# Shaping a nanobody against a Desulforhabdus amnigena peptidase

The surface this nanobody covers on its target, a peptidase from Desulforhabdus amnigena, combines the N-terminal segment, the edge of a sheet, and a histidine-bearing helix with the loop that follows it. Every structure and binding outcome here is computed, and nothing has been measured.

Target: MSTFWSRSIFATMQGTIWLYFTADVEHPVVELLESRLAGFFPCTVRLGEQIGLPKNAFVPSRGQYRASLVLQRLRELGPSGDFRLAIIGADLFEAGLNFVFGQADVLHRCAVISLKRLHMEYPGRPLTRGVFCHRVLTEAVHEIGHLAGLGHCPDPTCVMHFSNSLIDTDRKGPGFCKNCRSLFYKP

Starting nanobody: QVQLQESGGGLVQAGGSLRLSCAAAGRTFSILAMGWFRQAPGKEREFVGTMRLGLGTTYYADSVKGRFIISRDNAKNTVYLQMNSLKPEDTAVYYCAAADVSSRLNNEPNYWGQGTQVTVSS

The predicted pose of the binder on its target:
């Protein structure tokens, strides 16, 4: 267990998680996150206003938004003491990666996830509503886990495992492993 | 990918105070925690204190509790170490350290500053 940051994570993760959606996000996703995220964190979950994405974050040659620039704008939303999660329909990338499912700005208590690649299929894994919702919840919990102070976990069945592909996301699901769960231990 | 720059070290009399700064640059969005270590001549580097950036919680080594306070300036990506009631045994090089999302669930920071000297005269 890391002495650097390991002992007080649950004692202070309280308050509100504000959810922000772009116009292209369907209502069942809004309902899913509004109802389910409070089960993973000792926080109230509330809906913020609909958002647009900053034009300067879009890279036309990639057809993607740079996550760090999206986050830069997101940190200006809502109360600075609360947590903010944006859910967007557009595709995301960050330097050195072809894409990301999401990204967190821990200092400014904001994160973003993209639904774009969560709709994709691969052999042996047809898309169903259940599969899609499971993926959305998984990525949301992952990014908020970073805001709570968790790094990436080497256990491929833990929500904090880094996903290189949808296979990784489907394998891990939204649950914390025993080790990461112990870091949420309320004093 | 993250660069840490300490400042504010110097010479101070016992009982005095000093404030160190650590400015983070580069890919700062992924930083989970920032903190301080120190190394006195002939001794191993020791933990001083840390702050989890998202939650704002702090944790200190017993030897500095009540005397040292970590704070932050979110607009500048800067963490401070306010050192009060300084003692000659606080003399050391003080290093800023950070852990980002790629850190494993252990206690090793993956970024370090170059250090700043603090000398407390008796």
């Amino acid at each position: 267990m890391s002495t650097f940051w390991s002992r007080s994570i649950f004692a202070t993760m309280q308050g509100t998680i504000w959810l922000y959606f772009t116009a292209d996000v369907e209502h069942p996703v809004v309902e899913l996150l509004e109802s389910r995220l409070a089960g993973f964190f000792p926080c109230t979950v509330r809906l913020g206003e609909q958002i647009g994405l900053p034009k300067n974050a879009f890279v036309p040659s990639r057809g993607q938004y740079r996550a760090s620039l999206v986050l830069q704008r997101l940190r200006e939303l809502g109360p600075s003491g609360d947590f903010r999660l944006a859910i967007i329909g557009a595709d995301l990338f960050e330097a050195g990666l072809n894409f990301v499912f999401g990204q967190a700005d821990v200092l400014h208590r904001c994160a973003v996830i993209s639904l774009k690649r969560l709709h994709m299929e691969y052999p042996g894994r047809p898309l169903t509503r259940g599969v899609f919702c499971h993926r959305v919840l998984t990525e949301a919990v992952h990014e908020i886990g970073h805001l709570a102070g968790l790094g990436h976990c080497p256990d491929p069945t833990c929500v904090m495992h880094f996903s290189n592909s949808l296979i990784d996301t489907d394998r891990k699901g939204p649950g914390f492993c025993k080790n990461c769960r112990s870091l949420f231990y309320k004093p | 990918q993250v660069q840490l720059q300490e400042s504010g070290g110097g010479l101070v009399q016992a009982g005095g105070s000093l404030r160190l700064s650590c400015a983070a640059a580069g890919r700062t969005f992924s930083i989970l925690a920032m903190g301080w270590f120190r190394q006195a001549p002939g001794k191993e580097r020791e933990f001083v204190g840390t702050m989890r950036l998202g939650l704002g919680t702090t944790y200190y080594a017993d030897s500095v509790k009540g005397r040292f306070i970590i704070s932050r300036d979110n607009a500048k990506n800067t963490v401070y170490l306010q050192m009060n009631s300084l003692k000659p045994e606080d003399t050391a090089v003080y290093y800023c350290a950070a852990a980002d999302v790629s850190s494993r669930l252990n206690n090793e920071p993956n970024y370090w500053g170059q250090g700043t000297q603090v000398t407390v005269s008796s």

Residues are numbered sequentially along each chain, without an antibody numbering scheme. Each variant is built on and compared with the template, the best design so far.

## F29L

Would dropping F29L from the panel mean missing a better binder? Yes, it is predicted to bind better, and it enters the template.

In CDR1, phenylalanine lies against the target's S68, E94, Q103 and D105. Leucine keeps S68, D105 and a backbone hydrogen bond with target V106. A smaller side chain may suit this polar patch, though the binder's R52 also changes partners.

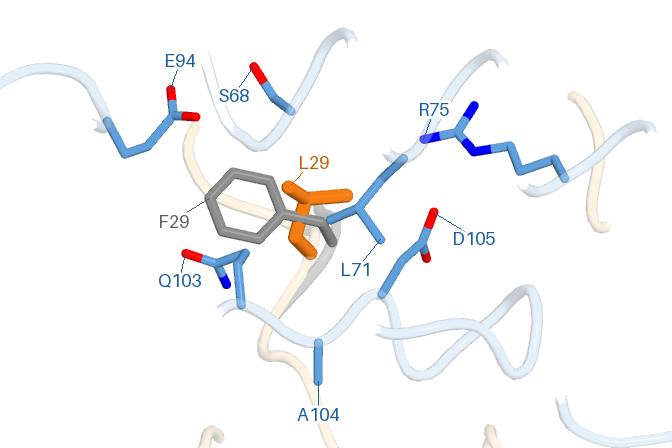
F29L near target S68, Q103 and D105, with the old side chain gray, the new one orange and target residues blue. Only one of the repeated predictions is pictured each time, with dashes for its possible hydrogen bonds; the description keeps to bonds found in a majority of the models.

## N106G

Does N106G compromise recognition of the target? No, predicted recognition improves greatly, and the substitution is carried forward.

This CDR3 asparagine hydrogen-bonds through its backbone to target S6, whereas glycine only grazes F4, W5 and G149. The pose shifts, bringing the binder's A33 against target F4 and its F37 against S2 and T3. Glycine's backbone freedom may allow a better fit around the N-terminal segment.

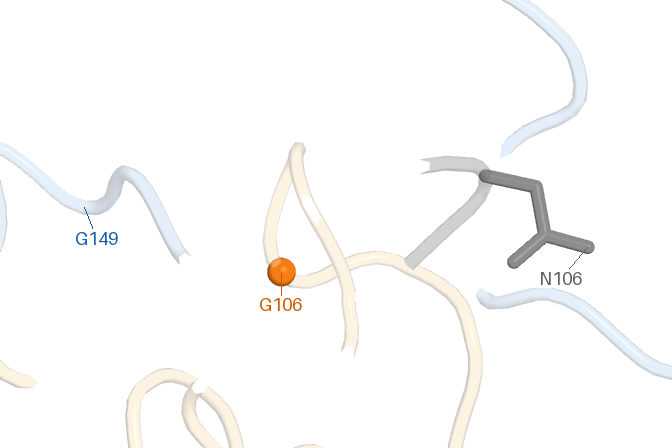
N106G near target G149, with the old binder laid onto the new pose.

## A99D

Is binding preserved in the A99D variant? No, predicted binding falls sharply.

The CDR3 alanine only brushes target F4. Aspartate touches and hydrogen-bonds to target W5, but the pose shifts and the binder's A33 loses F4. One hydrogen bond probably cannot repay the cost of placing a charge among aromatic rings.

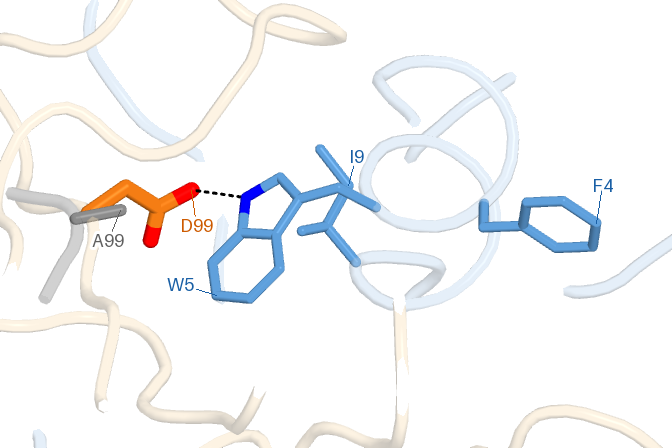
A99D beside target F4, W5 and I9.

## L32I

Would leaving out L32I cost us a better binder? No, binding is predicted to decline.

In CDR1, leucine rests against target V106, G149 and L150, which isoleucine barely reaches. Branching closer to the backbone seems to fit less well in this template.

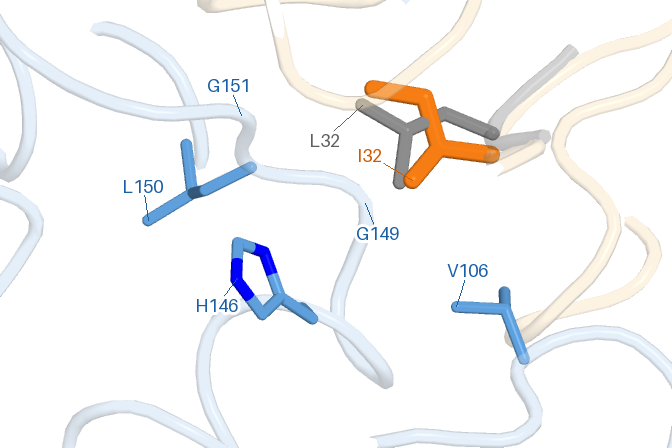
L32I near target V106, G149 and L150.

## T50W

Does T50W compromise recognition? No, predicted recognition is about the same, so the template stays.

The CDR2 threonine touches target F4 and W5, while tryptophan touches only W5. Elsewhere the binder's R52 gains target L183 and its A33 loses F4, so gains and losses may cancel.

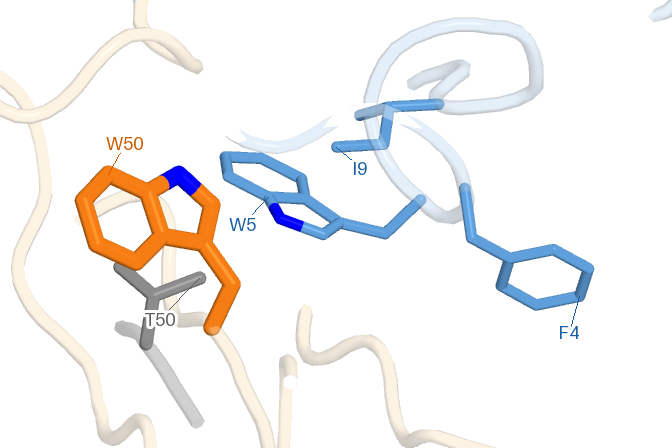
T50W beside target F4, W5 and I9.

## N107G

Is binding preserved with N107G? No, the modelled binding is much weaker.

This CDR3 asparagine lies against target W5 and hydrogen-bonds to the backbone of F4 and W5. Glycine loses those bonds and scarcely meets W5. Unlike its neighbour at 106, this asparagine appears to secure the N-terminal segment.

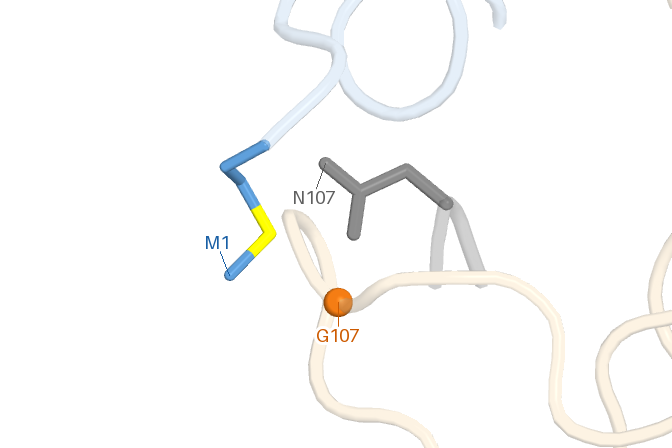
N107G near target M1, with the old binder laid onto the new pose.

## G35E

Would skipping G35E mean missing a better binder? No, it is predicted to bind far worse.

Glycine at the end of CDR1 is just within reach of target F4. Glutamate only skims target I9, and the binder's A33 and F37 lose contacts with the N-terminal segment. As at position 99, a charge seems ill suited to these hydrophobic surroundings.

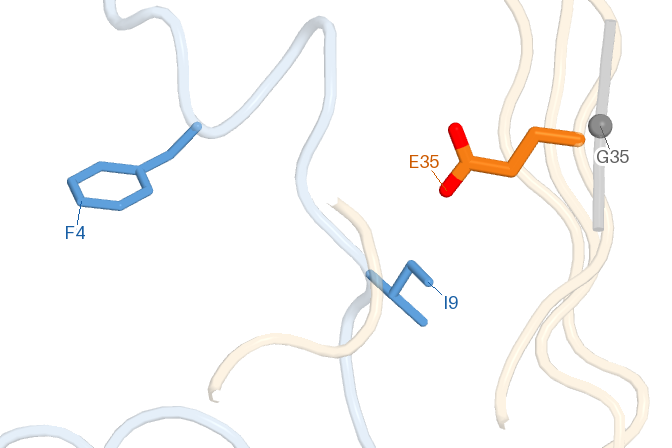
G35E near target F4 and I9.

## P109W

Does P109W compromise recognition? Yes, predicted recognition suffers badly.

The CDR3 proline nestles against target T3 and F4. Tryptophan hardly touches F4, and the binder's F37 trades target S2 and T3 for M1. The bulky ring may displace the segment, and proline's rigidity may be missed too.

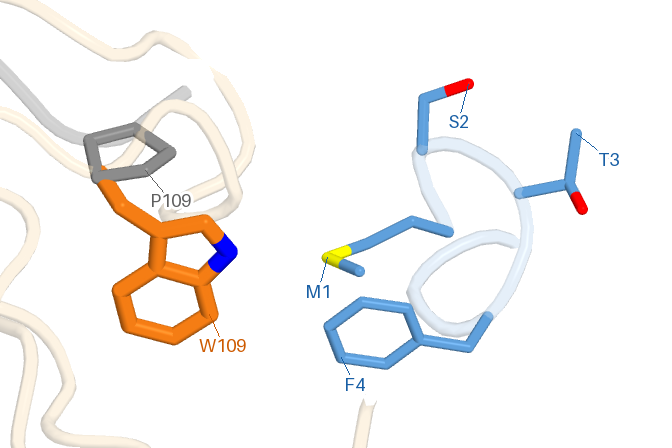
P109W beside target M1, S2, T3 and F4.

## L32I and T50W

Is binding preserved when L32I and T50W come together? It is predicted to be preserved and improved, and both join the template.

I32 keeps only target V106, and W50 again meets target W5. The binder's F47 also gains W5, its R45 reaches M1, and its R52 hydrogen-bonds to the backbone of G149. Alone, one substitution was unfavorable and the other neutral, so the benefit belongs to the pair, though the contacts do not show why.

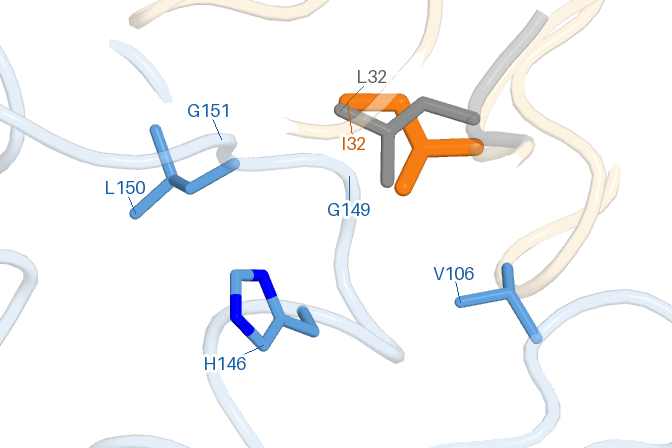
L32I, in the paired variant, near target V106, G149 and L150.

## W50V and L55W

Would dropping the W50V and L55W pair lose a better binder? No, predicted binding declines steeply.

In CDR2, valine still touches target W5. W55 keeps leucine's partners, target M13, F83 and A148, and adds L147 and a hydrogen bond to the backbone of Q14. However, the binder's R52 and Y59 lose their bonds to the backbone of target I9. The larger ring may push CDR2 out of place, but either substitution could be responsible.

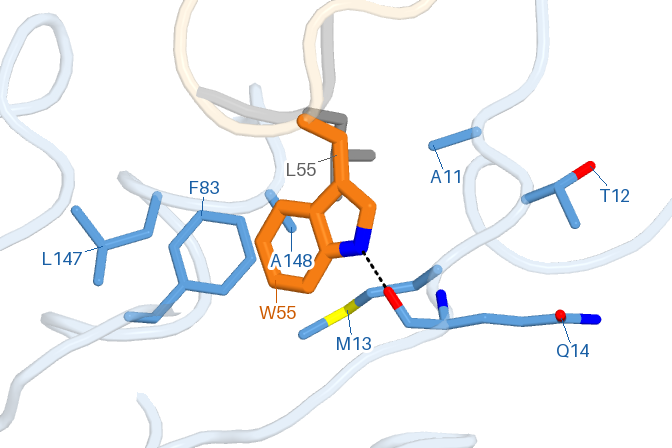
L55W among target M13, Q14, F83, L147 and A148.

## L55G and R104G

Do L55G and R104G compromise recognition? Yes, the prediction is far worse, with no reliable pose.

In the template, L55 occupies the hydrophobic patch of target M13, F83 and A148. R104, in CDR3, lies along target C153, P154, N179 and C180 and shares a backbone hydrogen bond with G151. Removing both side chains plausibly removes two anchors, though their separate importance is unknown.

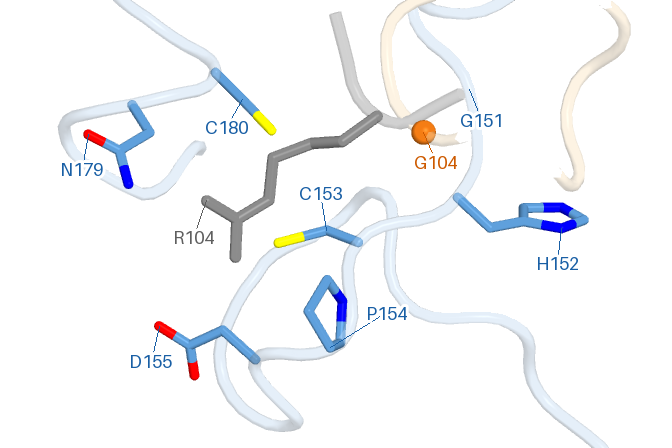
R104G near target C153, P154, N179 and C180, with the variant laid onto the earlier design's pose.

## L29Y and Y59K

Is binding preserved with L29Y and Y59K? No, it is predicted to be reduced.

Y29 exchanges target L71 for E94, restoring the side-chain partners phenylalanine had. In CDR2, K59 still touches target I9 but loses tyrosine's contact with W5 and its hydrogen bonds to the backbone of I9 and F10. Either change could account for the decline.

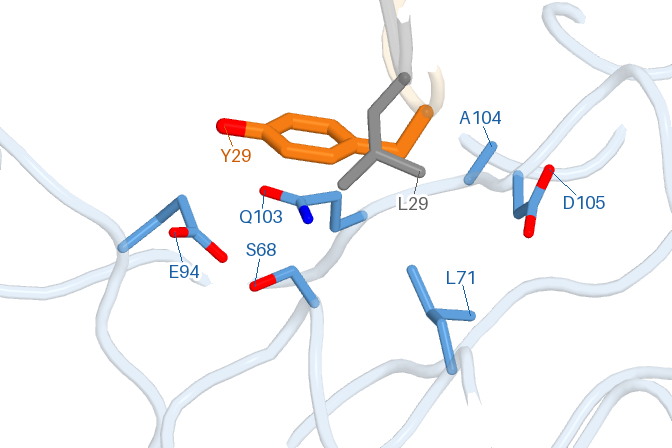
L29Y near target S68, L71, E94, Q103 and D105.

## G54W

Would omitting G54W mean missing a better binder? No, it is predicted to bind far worse, and no dependable pose emerges.

The backbone of this CDR2 glycine hydrogen-bonds to target R109. There is probably no room for tryptophan so close to the target.

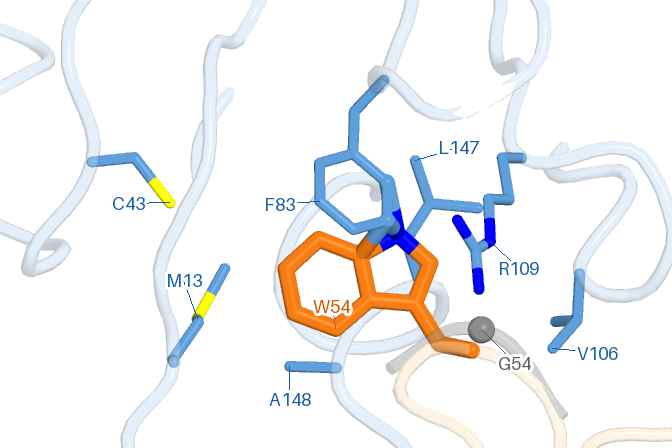
G54W near target F83, V106, R109 and L147.

## G54A

Does the smaller G54A substitution compromise recognition? Yes, predicted recognition again falls greatly.

Alanine keeps the bond to target R109 and adds contacts with V106 and L147, so the contacts alone do not explain the loss. Together with G54W, this suggests a very tight space or a backbone shape that favors glycine.

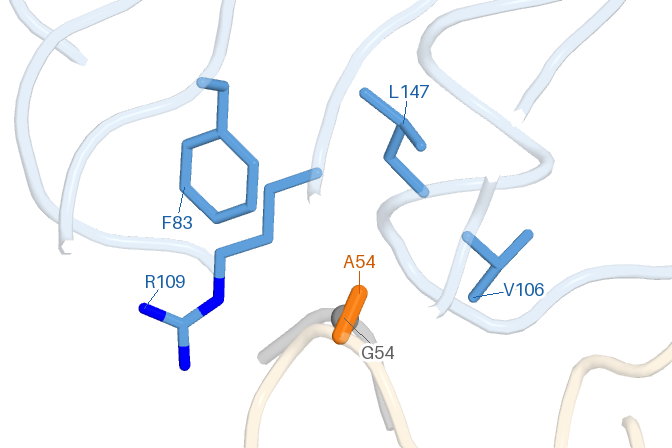
G54A near target F83, V106, R109 and L147.

## S103G

Is binding preserved in the S103G variant? No, computed binding is greatly reduced.

The CDR3 serine forms a backbone hydrogen bond with target G151, while glycine only grazes G151 and H152. Glycine has the atoms to make the same bond, so its loss may reflect a looser loop.

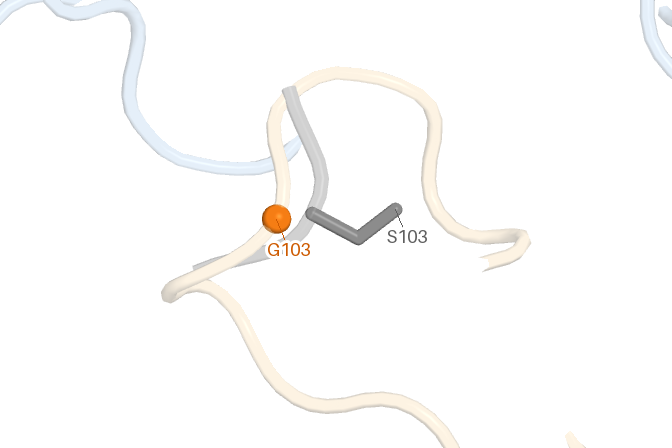
S103G, with no target residue close enough to be drawn.

## What this target wants from a binder

The best design carries F29L, L32I, T50W and N106G. It is predicted to bind far better than the starting nanobody, with a confidently modelled interface.

Final nanobody: QVQLQESGGGLVQAGGSLRLSCAAAGRTLSIIAMGWFRQAPGKEREFVGWMRLGLGTTYYADSVKGRFIISRDNAKNTVYLQMNSLKPEDTAVYYCAAADVSSRLGNEPNYWGQGTQVTVSS

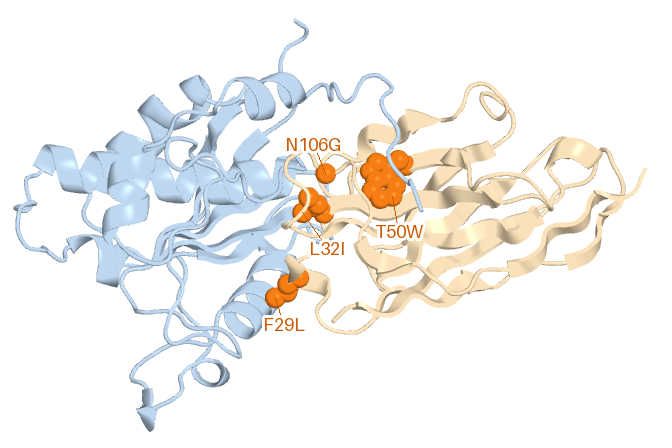
The final complex, with the target pale blue, the binder pale orange and side chains that differ from the start as orange spheres.

The predictions favor an aromatic cradle for the target's W5, formed by the binder's F37, F47, W50 and Y59 and supported by N107. Nearby, they favor glycine at 106, proline at 109 and small, uncharged residues at 35 and 99. In CDR1 they favor leucine at 29, with isoleucine at 32 only alongside W50.

In CDR2, the best model has R52 and Y59 bonding to target backbone, G54 against target R109, and L55 in the hydrophobic patch around target F83. In CDR3, V101, S103 and R104 pair backbone to backbone with target G151 and H152.

The predictions argue against acidic residues at 35 or 99, a bulky ring at 109, even a methyl group at 54, and glycine at 103 or 107. Added contacts alone are a poor guide here, because several variants gain them and still have weaker predicted binding.